# Reading an antibody interface on ribosomal protein bS20

An arginine projects from a helix of the bacterial small ribosomal subunit protein bS20, with hydrophobic side chains and a pair of glutamates close by. This mixed surface is the target of an antibody Fv. All structures and outcomes here come from a model's predictions, and none from experiment.

Target: MANHKSAKKRARQTIVRNARNTIRRSSVKNAVKKVRLAIEEGNKENASSLLVAAQKQLAKLAKHGVIKRNSAARRTSRLASQVNNI

Starting Fv: VH: QVHLVQSGSELKKPGASVKVSCKASGYTFTNLIIKWVRQAPGQGLEWMGWINMDTGKPAYAQGFTGRFVFSLDTSVDTAFLEISSLKTEDTGIYYCATNDRSLGVYSSGFSRNLGVWGRGTLVTVSS VL: QSVLTQPPSASGTPGQSVNISCSGSSSNGEFLYLYWYQQLPGTAPKLLIYRDDERPSGVPDRFSGSKSDTSASLAISGLRSEDEADYYCATFDTSLGAVLFGGGTKLTVL

Predicted structure:
């Protein structure tokens, strides 16, 4: 009986965590897409503002363990370099 | 819709200069950016740089910071490419181009698409 | 540094499909948006595909673009003899501050 209740609790926790992580990944994808579009349109001021938002979302993804911290830093640095060069 | 009309073919000797024109019409917006692209005979497209028609600010690709000068005459909405000290390897077709504003998300002059092209100006440099 | 590589040639027969590849090799940045240009013999280039897979008005839907992390492809279905042209991929290289063109692909329709 205890083993069935523990497995059911772990299954529910996994569903909730996966749903949260899906939302976090989608938020990062959207934020990065906005930066890339602003770079493509040559709008440096808009791209700089959107970069700040993307940095925050990447950091959040790393804080919750979805990606490694050095991966978040590397992706942020690439975007920042692209923004600075427009 | 923007239209770009380029000047006619040029036949030059090495050491001479040439000035290619690109007249823009059919627009009412600001920050029209004229981009220049070279194509040597039988070769691919090569980016040369651009000039902003409103500010007169040019930018040159690497390799085009010497004998190549972008300029403009705003009274006739015309951009110019001048090539000095012509060499035989300068032979090619010189295109002016700009973005199609209808394709940009922000409707800015800085969009990267080359949606509008002139017909090109053939410059032949031979001795 | 930043290079867009295309096969120098491609061929197909009328009614068939062809794919033209474009791949980037750069250590400095990721592949932003891809553009495709068609250059018919003796004419200026024409914008065919923008932002990876979008078509300007007037470009038939038999032209389609796709992109992955390191490569892009132009697909032409229902080949016609008038599709015989040079095709260039392009991107904006943020490290150079310039448009980078691929070397071009000559398409022959046999």
């Amino acid at each position: 009986m205890a083993n069935h209740k523990s497995a059911k609790k772990r299954a529910r926790q996994t569903i909730v965590r996966n749903a949260r992580n899906t939302i976090r990944r989608s938020s990062v994808k959207n934020a990065v897409k906005k930066v890339r579009l602003a770079i493509e349109e040559g709008n440096k001021e808009n791209a700089s503002s959107l970069l700040v938002a993307a940095q925050k979302q990447l950091a959040k993804l790393a804080k919750h363990g979805v990606i490694k911290r050095n991966s978040a830093a590397r992706r942020t640095s690439r975007l920042a370099s692209q923004v600075n060069n427009i | 819709q923007v239209h770009l009309v380029q000047s006619g073919s040029e036949l030059k000797k090495p050491g001479a200069s040439v000035k290619v024109s690109c007249k823009a019409s059919g627009y009412t917006f600001t920050n029209l950016i004229i981009k220049w692209v070279r194509q040597a005979p039988g070769q691919g497209l090569e980016w040369m740089g651009w000039i902003n028609m409103d500010t007169g600010k040019p930018a040159y690709a690497q390799g085009f910071t010497g004998r190549f000068v972008f300029s403009l005459d705003t009274s006739v909405d015309t951009a110019f490419l001048e090539i000095s000290s012509l060499k035989t390897e300068d032979t090619g077709i010189y295109y002016c181009a700009t973005n199609d504003r209808s394709l940009g998300v922000y409707s800015s002059g800085f969009s990267r698409n080359l949606g509008v092209w002139g017909r090109g100006t053939l410059v032949t440099v031979s001795s | 540094q930043s290079v867009l590589t295309q096969p120098p040639s491609a061929s197909g027969t009328p009614g068939q499909s062809v794919n033209i590849s474009c791949s980037g090799s750069s250590s400095n940045g990721e592949f932003l948006y891809l553009y495709w240009y068609q250059q018919l013999p003796g004419t200026a280039p024409k914008l065919l595909i923008y932002r990876d897979d979008e078509r300007p008005s007037g470009v038939p839907d038999r032209f389609s673009g796709s992109k992955s992390d390191t490569s892009a492809s132009l697909a032409i279905s229902g080949l016609r003899s008038e599709d015989e042209a040079d095709y260039y991929c392009a991107t904006f290289d943020t490290s150079l501050g310039a448009v980078l063109f691929g070397g071009g692909t000559k398409l022959t329709v046999l």

H: and L: mark the antibody's heavy and light chains, numbered sequentially rather than by an antibody scheme; target residues have no prefix. The arginine is R36, and the glutamates are E40 and E41. At the start, CDR-L1 lies against R36 through E40, CDR-H3 meets L37 through G42, and CDR-L3 reaches Q82 and N85. Each step edits the incumbent, the best design so far, and is judged against it.

## The light-chain loops

Q: Step 1 makes L:G29->I and L:E54->Q, at positions with no lasting target contact. Would this be predicted to mature affinity?

A: Yes, and the variant becomes the incumbent. Neither new residue engages the target, but L:E30 trades its salt bridge with R36 for bridges to R75 and R78, and L:F31 gains V32. CDR-L1 may be settling differently, though neither edit can be credited alone.

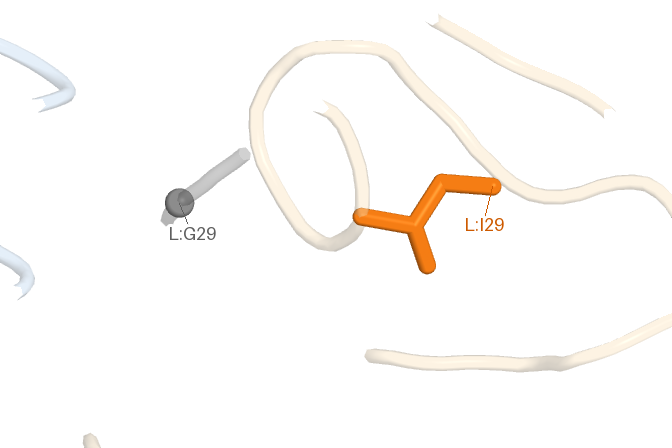
L:G29->I, with the old binder laid onto the new pose, the old side chain gray and the new orange; target residues, blue in close-ups, are too distant to appear. These views use one predicted model apiece and draw its polar contacts as dashes; the text goes by what most predictions agree on, which may be fewer bonds.

Q: Step 2 makes L:F31->L. The phenylalanine rests against V32, R75, R78 and L79, and its backbone hydrogen-bonds to R36. Is the edit predicted to be deleterious?

A: Yes, deleterious. Leucine keeps the backbone bond and R78 but loses V32, R75 and L79, and the L:E30 bridge to R75 goes too. The broad ring probably spans the two target helices in a way leucine cannot.

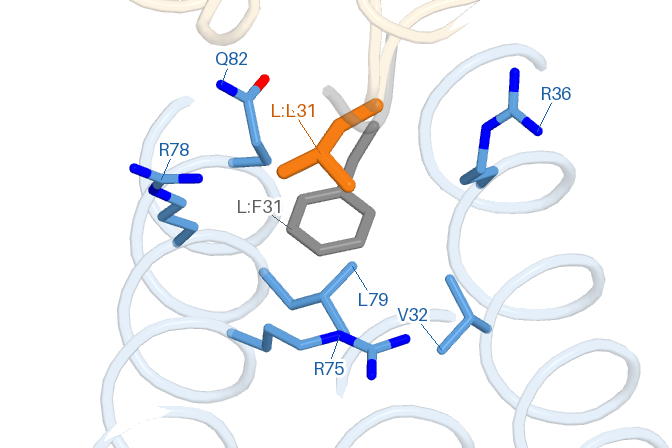
L:F31->L beside V32, R36, R75, R78 and L79.

Q: Step 3 tries L:F31->V at the same spot. Is the Fv expected to bind better?

A: No, worse. Valine keeps the R36 backbone bond and touches R78 and Q82, but also gives up V32, R75 and L79. Hydrophobic character without the ring's reach seems insufficient.

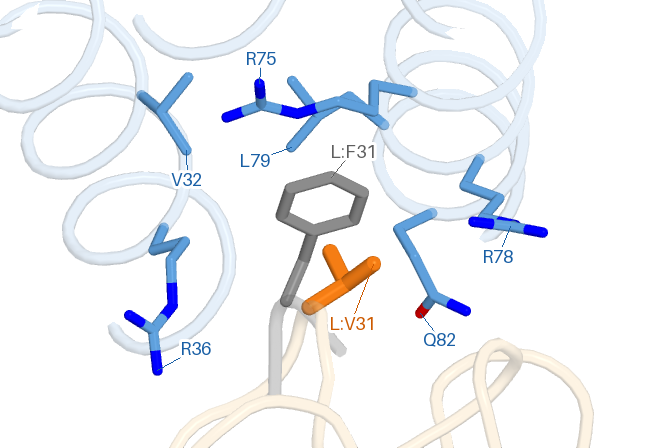
L:F31->V beside V32, R36, R78, L79 and Q82.

Q: Step 4 combines L:F31->K with L:T94->Y. Besides the ring, this replaces a threonine that hydrogen-bonds to Q82 and touches N85. Does modelled binding improve?

A: No, it becomes far worse, and the complex cannot be placed reliably. A lysine among R36, R75 and R78 plausibly meets repulsion, but the tyrosine may contribute too.

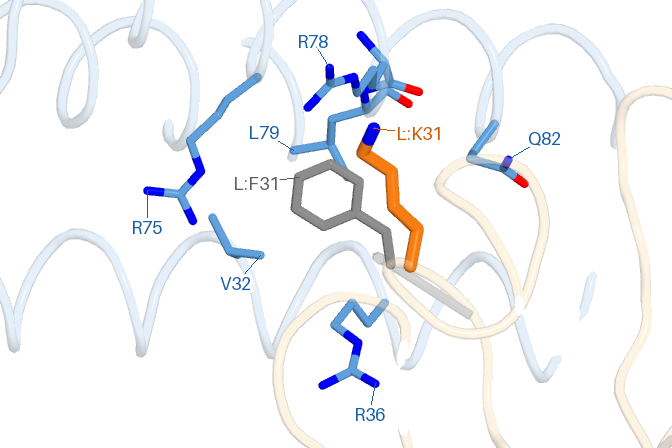
L:F31->K laid onto the earlier pose, near V32, R36, R75 and R78.

Q: Step 5 pairs L:D52->H with L:T94->D. The original aspartate forms a salt bridge with R36, and the threonine meets Q82 and N85. What is the predicted binding outcome?

A: A large reduction, with no dependable pose. Histidine removes a negative partner for R36, while the new aspartate puts charge beside neutral residues. Either could be responsible.

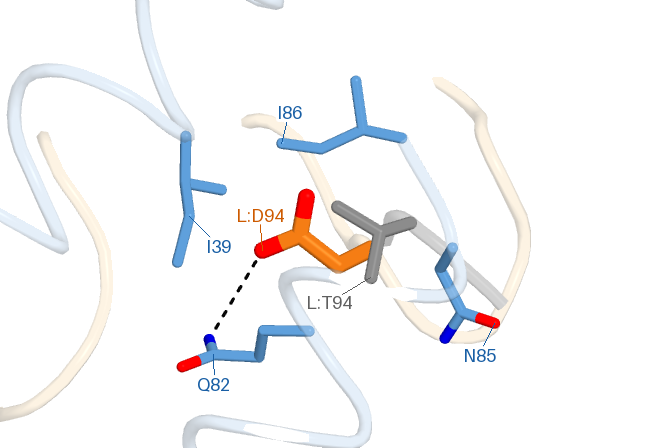
L:T94->D near I39, Q82, N85 and I86.

Q: Step 6 makes L:F31->G and L:L32->I. The ring sits between the helices, while the leucine touches Q82 and bonds to R36 through its backbone. Does predicted affinity rise or fall?

A: It falls sharply, and the model finds no convincing arrangement. Glycine removes the ring entirely, and isoleucine's branching next to the backbone may distort the loop. Their effects cannot be separated.

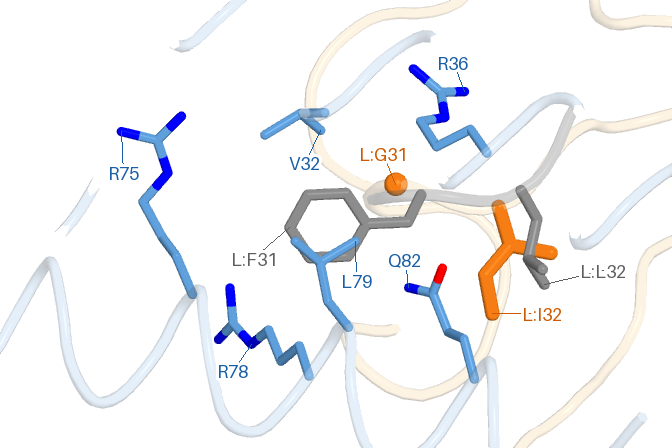
L:F31->G and L:L32->I near V32, R36, R78, L79 and Q82.

## The surface from R36 to E40

Q: Step 7 makes L:Y33->F, where the tyrosine lies against R36 and E40. Would this count as affinity-maturing in the model?

A: Yes, it matures predicted affinity and is carried forward. Phenylalanine retains both contacts and adds L37. Elsewhere, H:Y106 meets L37, H:S108 meets E41, and L:T94 gains a hydrogen bond to N85. The hydroxyl had no steady bond to the target, so shedding it probably lets the ring sit more comfortably by the leucine.

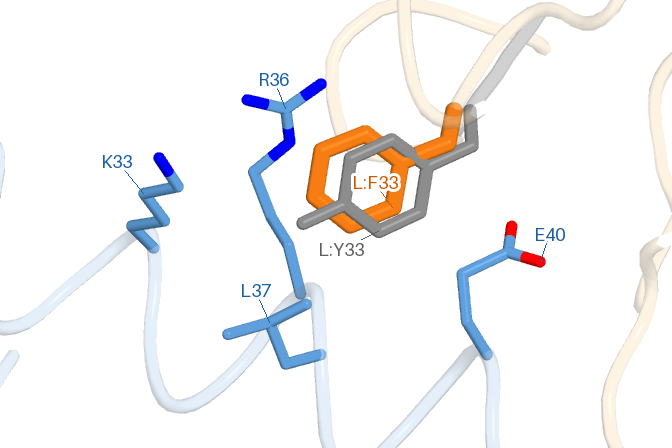
L:Y33->F beside K33, R36, L37 and E40.

Q: Step 8 makes L:F33->M, replacing the ring that now covers R36, L37 and E40. Is this expected to harm binding?

A: Yes, and phenylalanine stays. Methionine holds R36 and L37 but loses E40, and the neighboring gains of step 7 disappear. A flat, rigid ring seems to cover this surface better than a flexible chain.

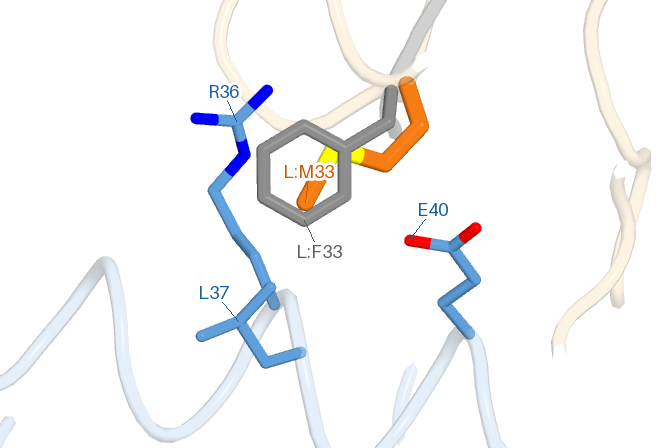
L:F33->M beside R36, L37 and E40.

## Around the two helices

Q: Step 9 makes H:R112->K and L:T94->Y. The arginine leans on E40 and hydrogen-bonds to the backbone of I39 and E40; the threonine bonds to Q82 and N85 and touches I86. Is binding predicted to be better?

A: No, worse. Lysine stays against E40 with a backbone hydrogen bond but loses I39. Tyrosine touches I39 and N85 without the threonine's hydrogen bonds. This step alone cannot say which loss matters.

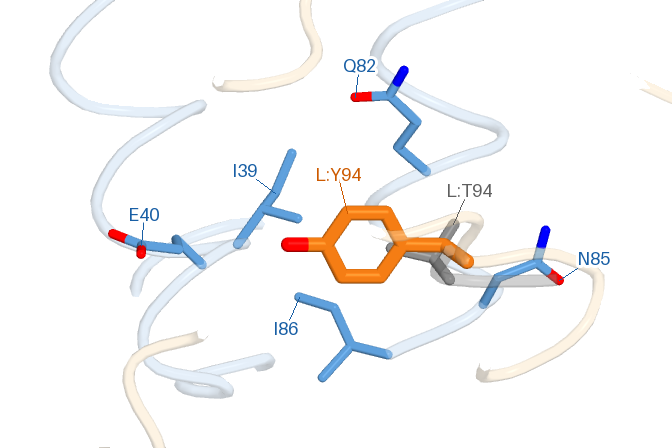
L:T94->Y among I39, E40, Q82, N85 and I86.

Q: Step 10 makes L:E30->Y at a glutamate salt-bridged to R78. Does it improve predicted binding?

A: No, it makes binding worse. Tyrosine still lies against R78, but the charge pairing is gone, as is the L:L32 backbone bond to R36. Contact alone apparently does not replace the negative charge.

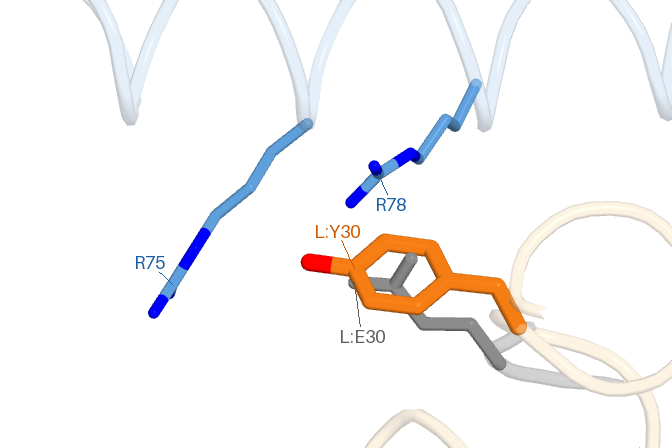
L:E30->Y beside R75 and R78.

Q: Step 11 revisits L:F31->L, now with L:F33 present. The ring at L:F31 touches V32, R36, R75, R78 and L79. What is the computed effect on binding?

A: A reduction. Leucine keeps the R36 backbone bond and reaches R78, L79 and Q82, but misses V32 and R75. The preference for the ring holds in both backgrounds, probably because of its reach.

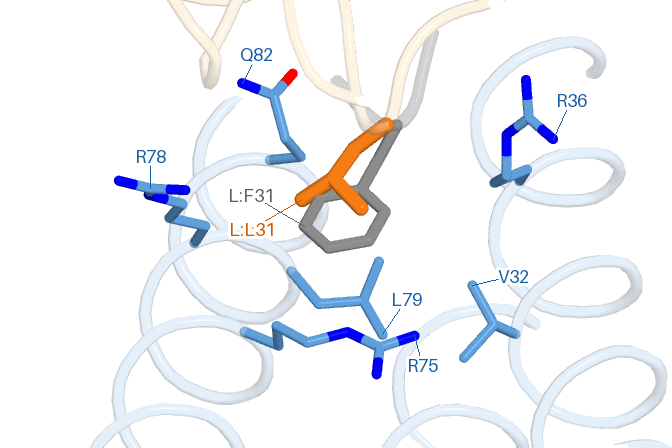
L:F31->L beside V32, R75, R78, L79 and Q82.

Q: Step 12 makes H:R112->K alone, at the arginine bonded to the backbone of I39 and E40. Does the variant gain or lose predicted affinity?

A: Neither, and the incumbent stays. Lysine keeps contact with E40 and loses I39, so the arginine's particular bonds seem to add little. This points to L:T94->Y as the likelier cause of the decline in step 9.

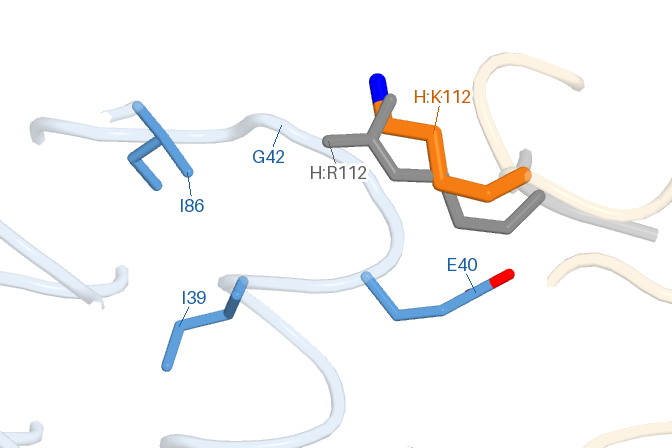
H:R112->K near I39, E40, G42 and I86.

Q: Step 13 makes L:T94->V, at the threonine that bonds to Q82 and N85 and touches I86. Would it be predicted to mature affinity?

A: No, it erodes affinity. Valine touches N85 and I86 but forms neither hydrogen bond. Because it has nearly threonine's shape, the missing hydroxyl is the likely explanation. Tyrosine's hydroxyl, much farther from the backbone, did not make those bonds either.

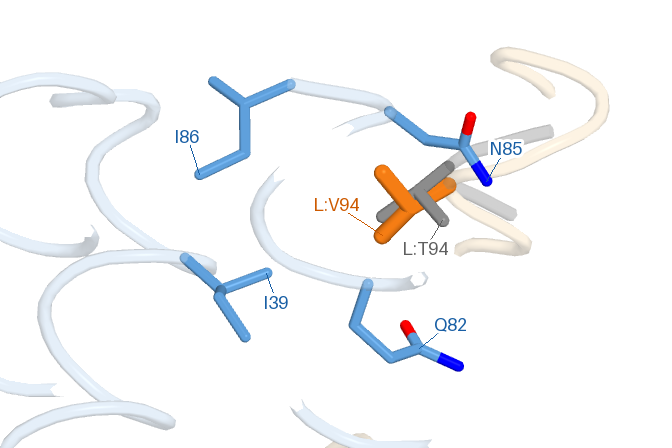
L:T94->V near Q82, N85 and I86.

## Either side of I39

Q: Step 14 makes H:R112->W and L:L32->N. The arginine engages I39 and E40, and the leucine touches Q82 with its backbone bonded to R36. Are the edits deleterious in the model?

A: Yes, severely, leaving no trustworthy pose. Tryptophan may be too bulky, or asparagine too polar for the leucine's place, but neither is tested alone.

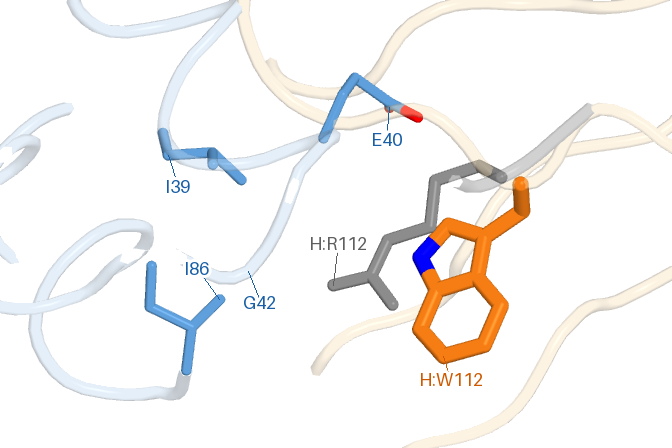
H:R112->W laid onto the earlier pose, near I39, E40, G42 and I86.

Q: Step 15 makes L:F31->L and L:L32->Y, changing the ring between the helices and its neighbor by R36 and Q82. Is the Fv expected to bind better?

A: No, far worse, and its position becomes uncertain. L:F31->L alone did less damage, so the tyrosine probably adds to it, perhaps by crowding. Moving the aromatic ring one position along offers no rescue.

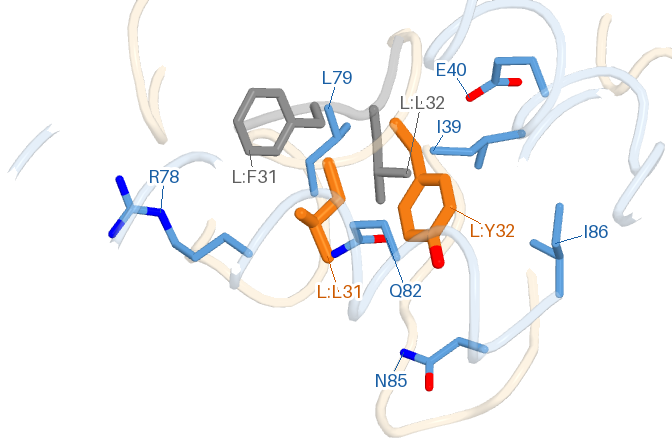
L:F31->L and L:L32->Y laid onto the earlier pose, near I39, R78, L79 and Q82.

Q: Step 16 makes H:R112->A and H:L114->F. The arginine engages I39 and E40, while the leucine has no persistent target contact. Does predicted binding improve?

A: Yes, and both edits join the incumbent. Neither new residue holds the target. Instead, H:S111 hydrogen-bonds to E40 and H:F110 meets G42, while H:V105 leaves L37 and H:Y106 leaves L37 and E41. CDR-H3 seems to rearrange, but these mixed changes do not clearly explain the gain or assign it to one edit.

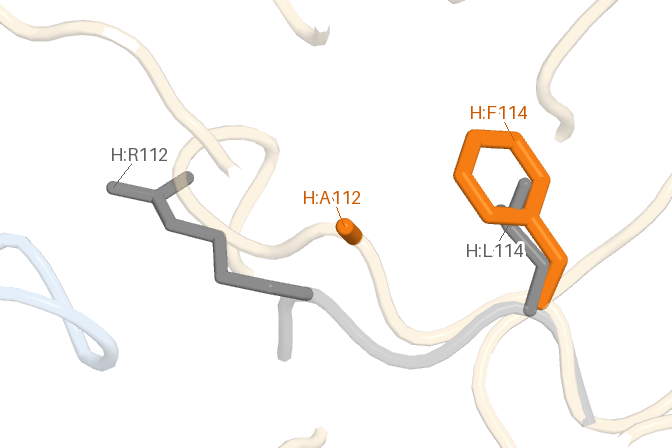
H:R112->A and H:L114->F, with the old binder laid onto the new pose and no target residue near enough to draw.

## The light chain's edge

Q: Step 17 makes L:L32->N and L:S95->H. The leucine now only grazes R36, I39 and Q82, and the serine just brushes N85. What binding outcome is predicted?

A: A large reduction, with no reliable complex. Such light contacts do not explain it. L:L32->N is shared with step 14, hinting that the leucine supports the loop's shape, though the histidine cannot be cleared.

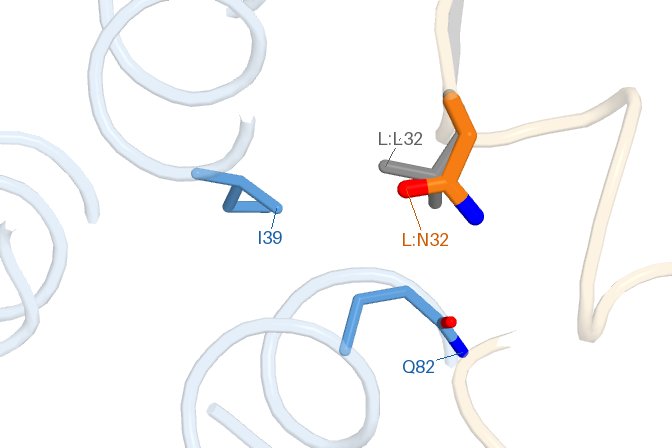
L:L32->N laid onto the earlier pose, near I39 and Q82.

Q: Step 18 makes L:E30->K, at the glutamate that lies against R78 and forms a salt bridge with it. Is affinity predicted to be gained or lost?

A: Lost, by a wide margin, and the model cannot settle on a pose. Reversing the charge probably turns attraction to R78 into repulsion, consistent with the milder loss for neutral tyrosine.

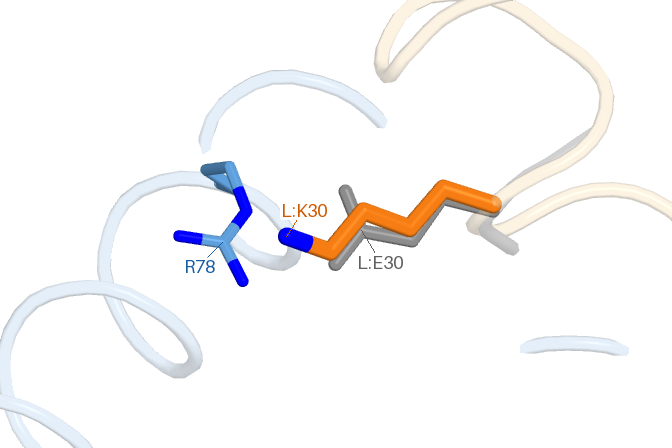
L:E30->K laid onto the earlier pose, beside R78.

## The whole interface

The best design is the incumbent from step 16, carrying L:G29->I, L:E54->Q, L:Y33->F, H:R112->A and H:L114->F. It is predicted to bind far better than the start, with moderate confidence in the modelled interface.

Final Fv: VH: QVHLVQSGSELKKPGASVKVSCKASGYTFTNLIIKWVRQAPGQGLEWMGWINMDTGKPAYAQGFTGRFVFSLDTSVDTAFLEISSLKTEDTGIYYCATNDRSLGVYSSGFSANFGVWGRGTLVTVSS VL: QSVLTQPPSASGTPGQSVNISCSGSSSNIEFLFLYWYQQLPGTAPKLLIYRDDQRPSGVPDRFSGSKSDTSASLAISGLRSEDEADYYCATFDTSLGAVLFGGGTKLTVL

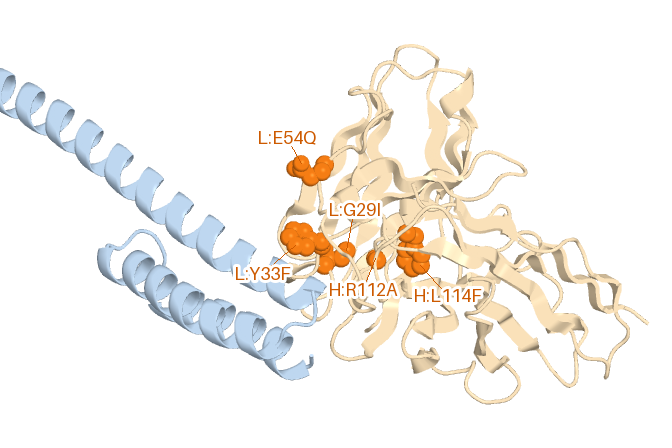
The final complex, with the target pale blue, the binder pale orange and side chains that differ from the start as orange spheres.

The predictions favor a light chain that presents two aromatic rings: L:F31 reaching across V32, R75, R78 and L79, and L:F33, without a hydroxyl, over R36, L37 and E40. They also favor a negative charge at L:E30 for R78 and a small hydroxyl-bearing side chain at L:T94 for Q82 and N85. L:D52 pairs with R36 and L:L32 appears worth keeping, although both are only changed alongside other edits.

In the final model, E40 is held by L:Y35, L:R51 and H:S111, and needs no long basic side chain at heavy-chain position 112 when alanine there is accompanied by H:F114. The predictions argue against replacing either light-chain ring with a nonaromatic side chain, removing the threonine's hydrogen bonds, or bringing positive charge up to R78.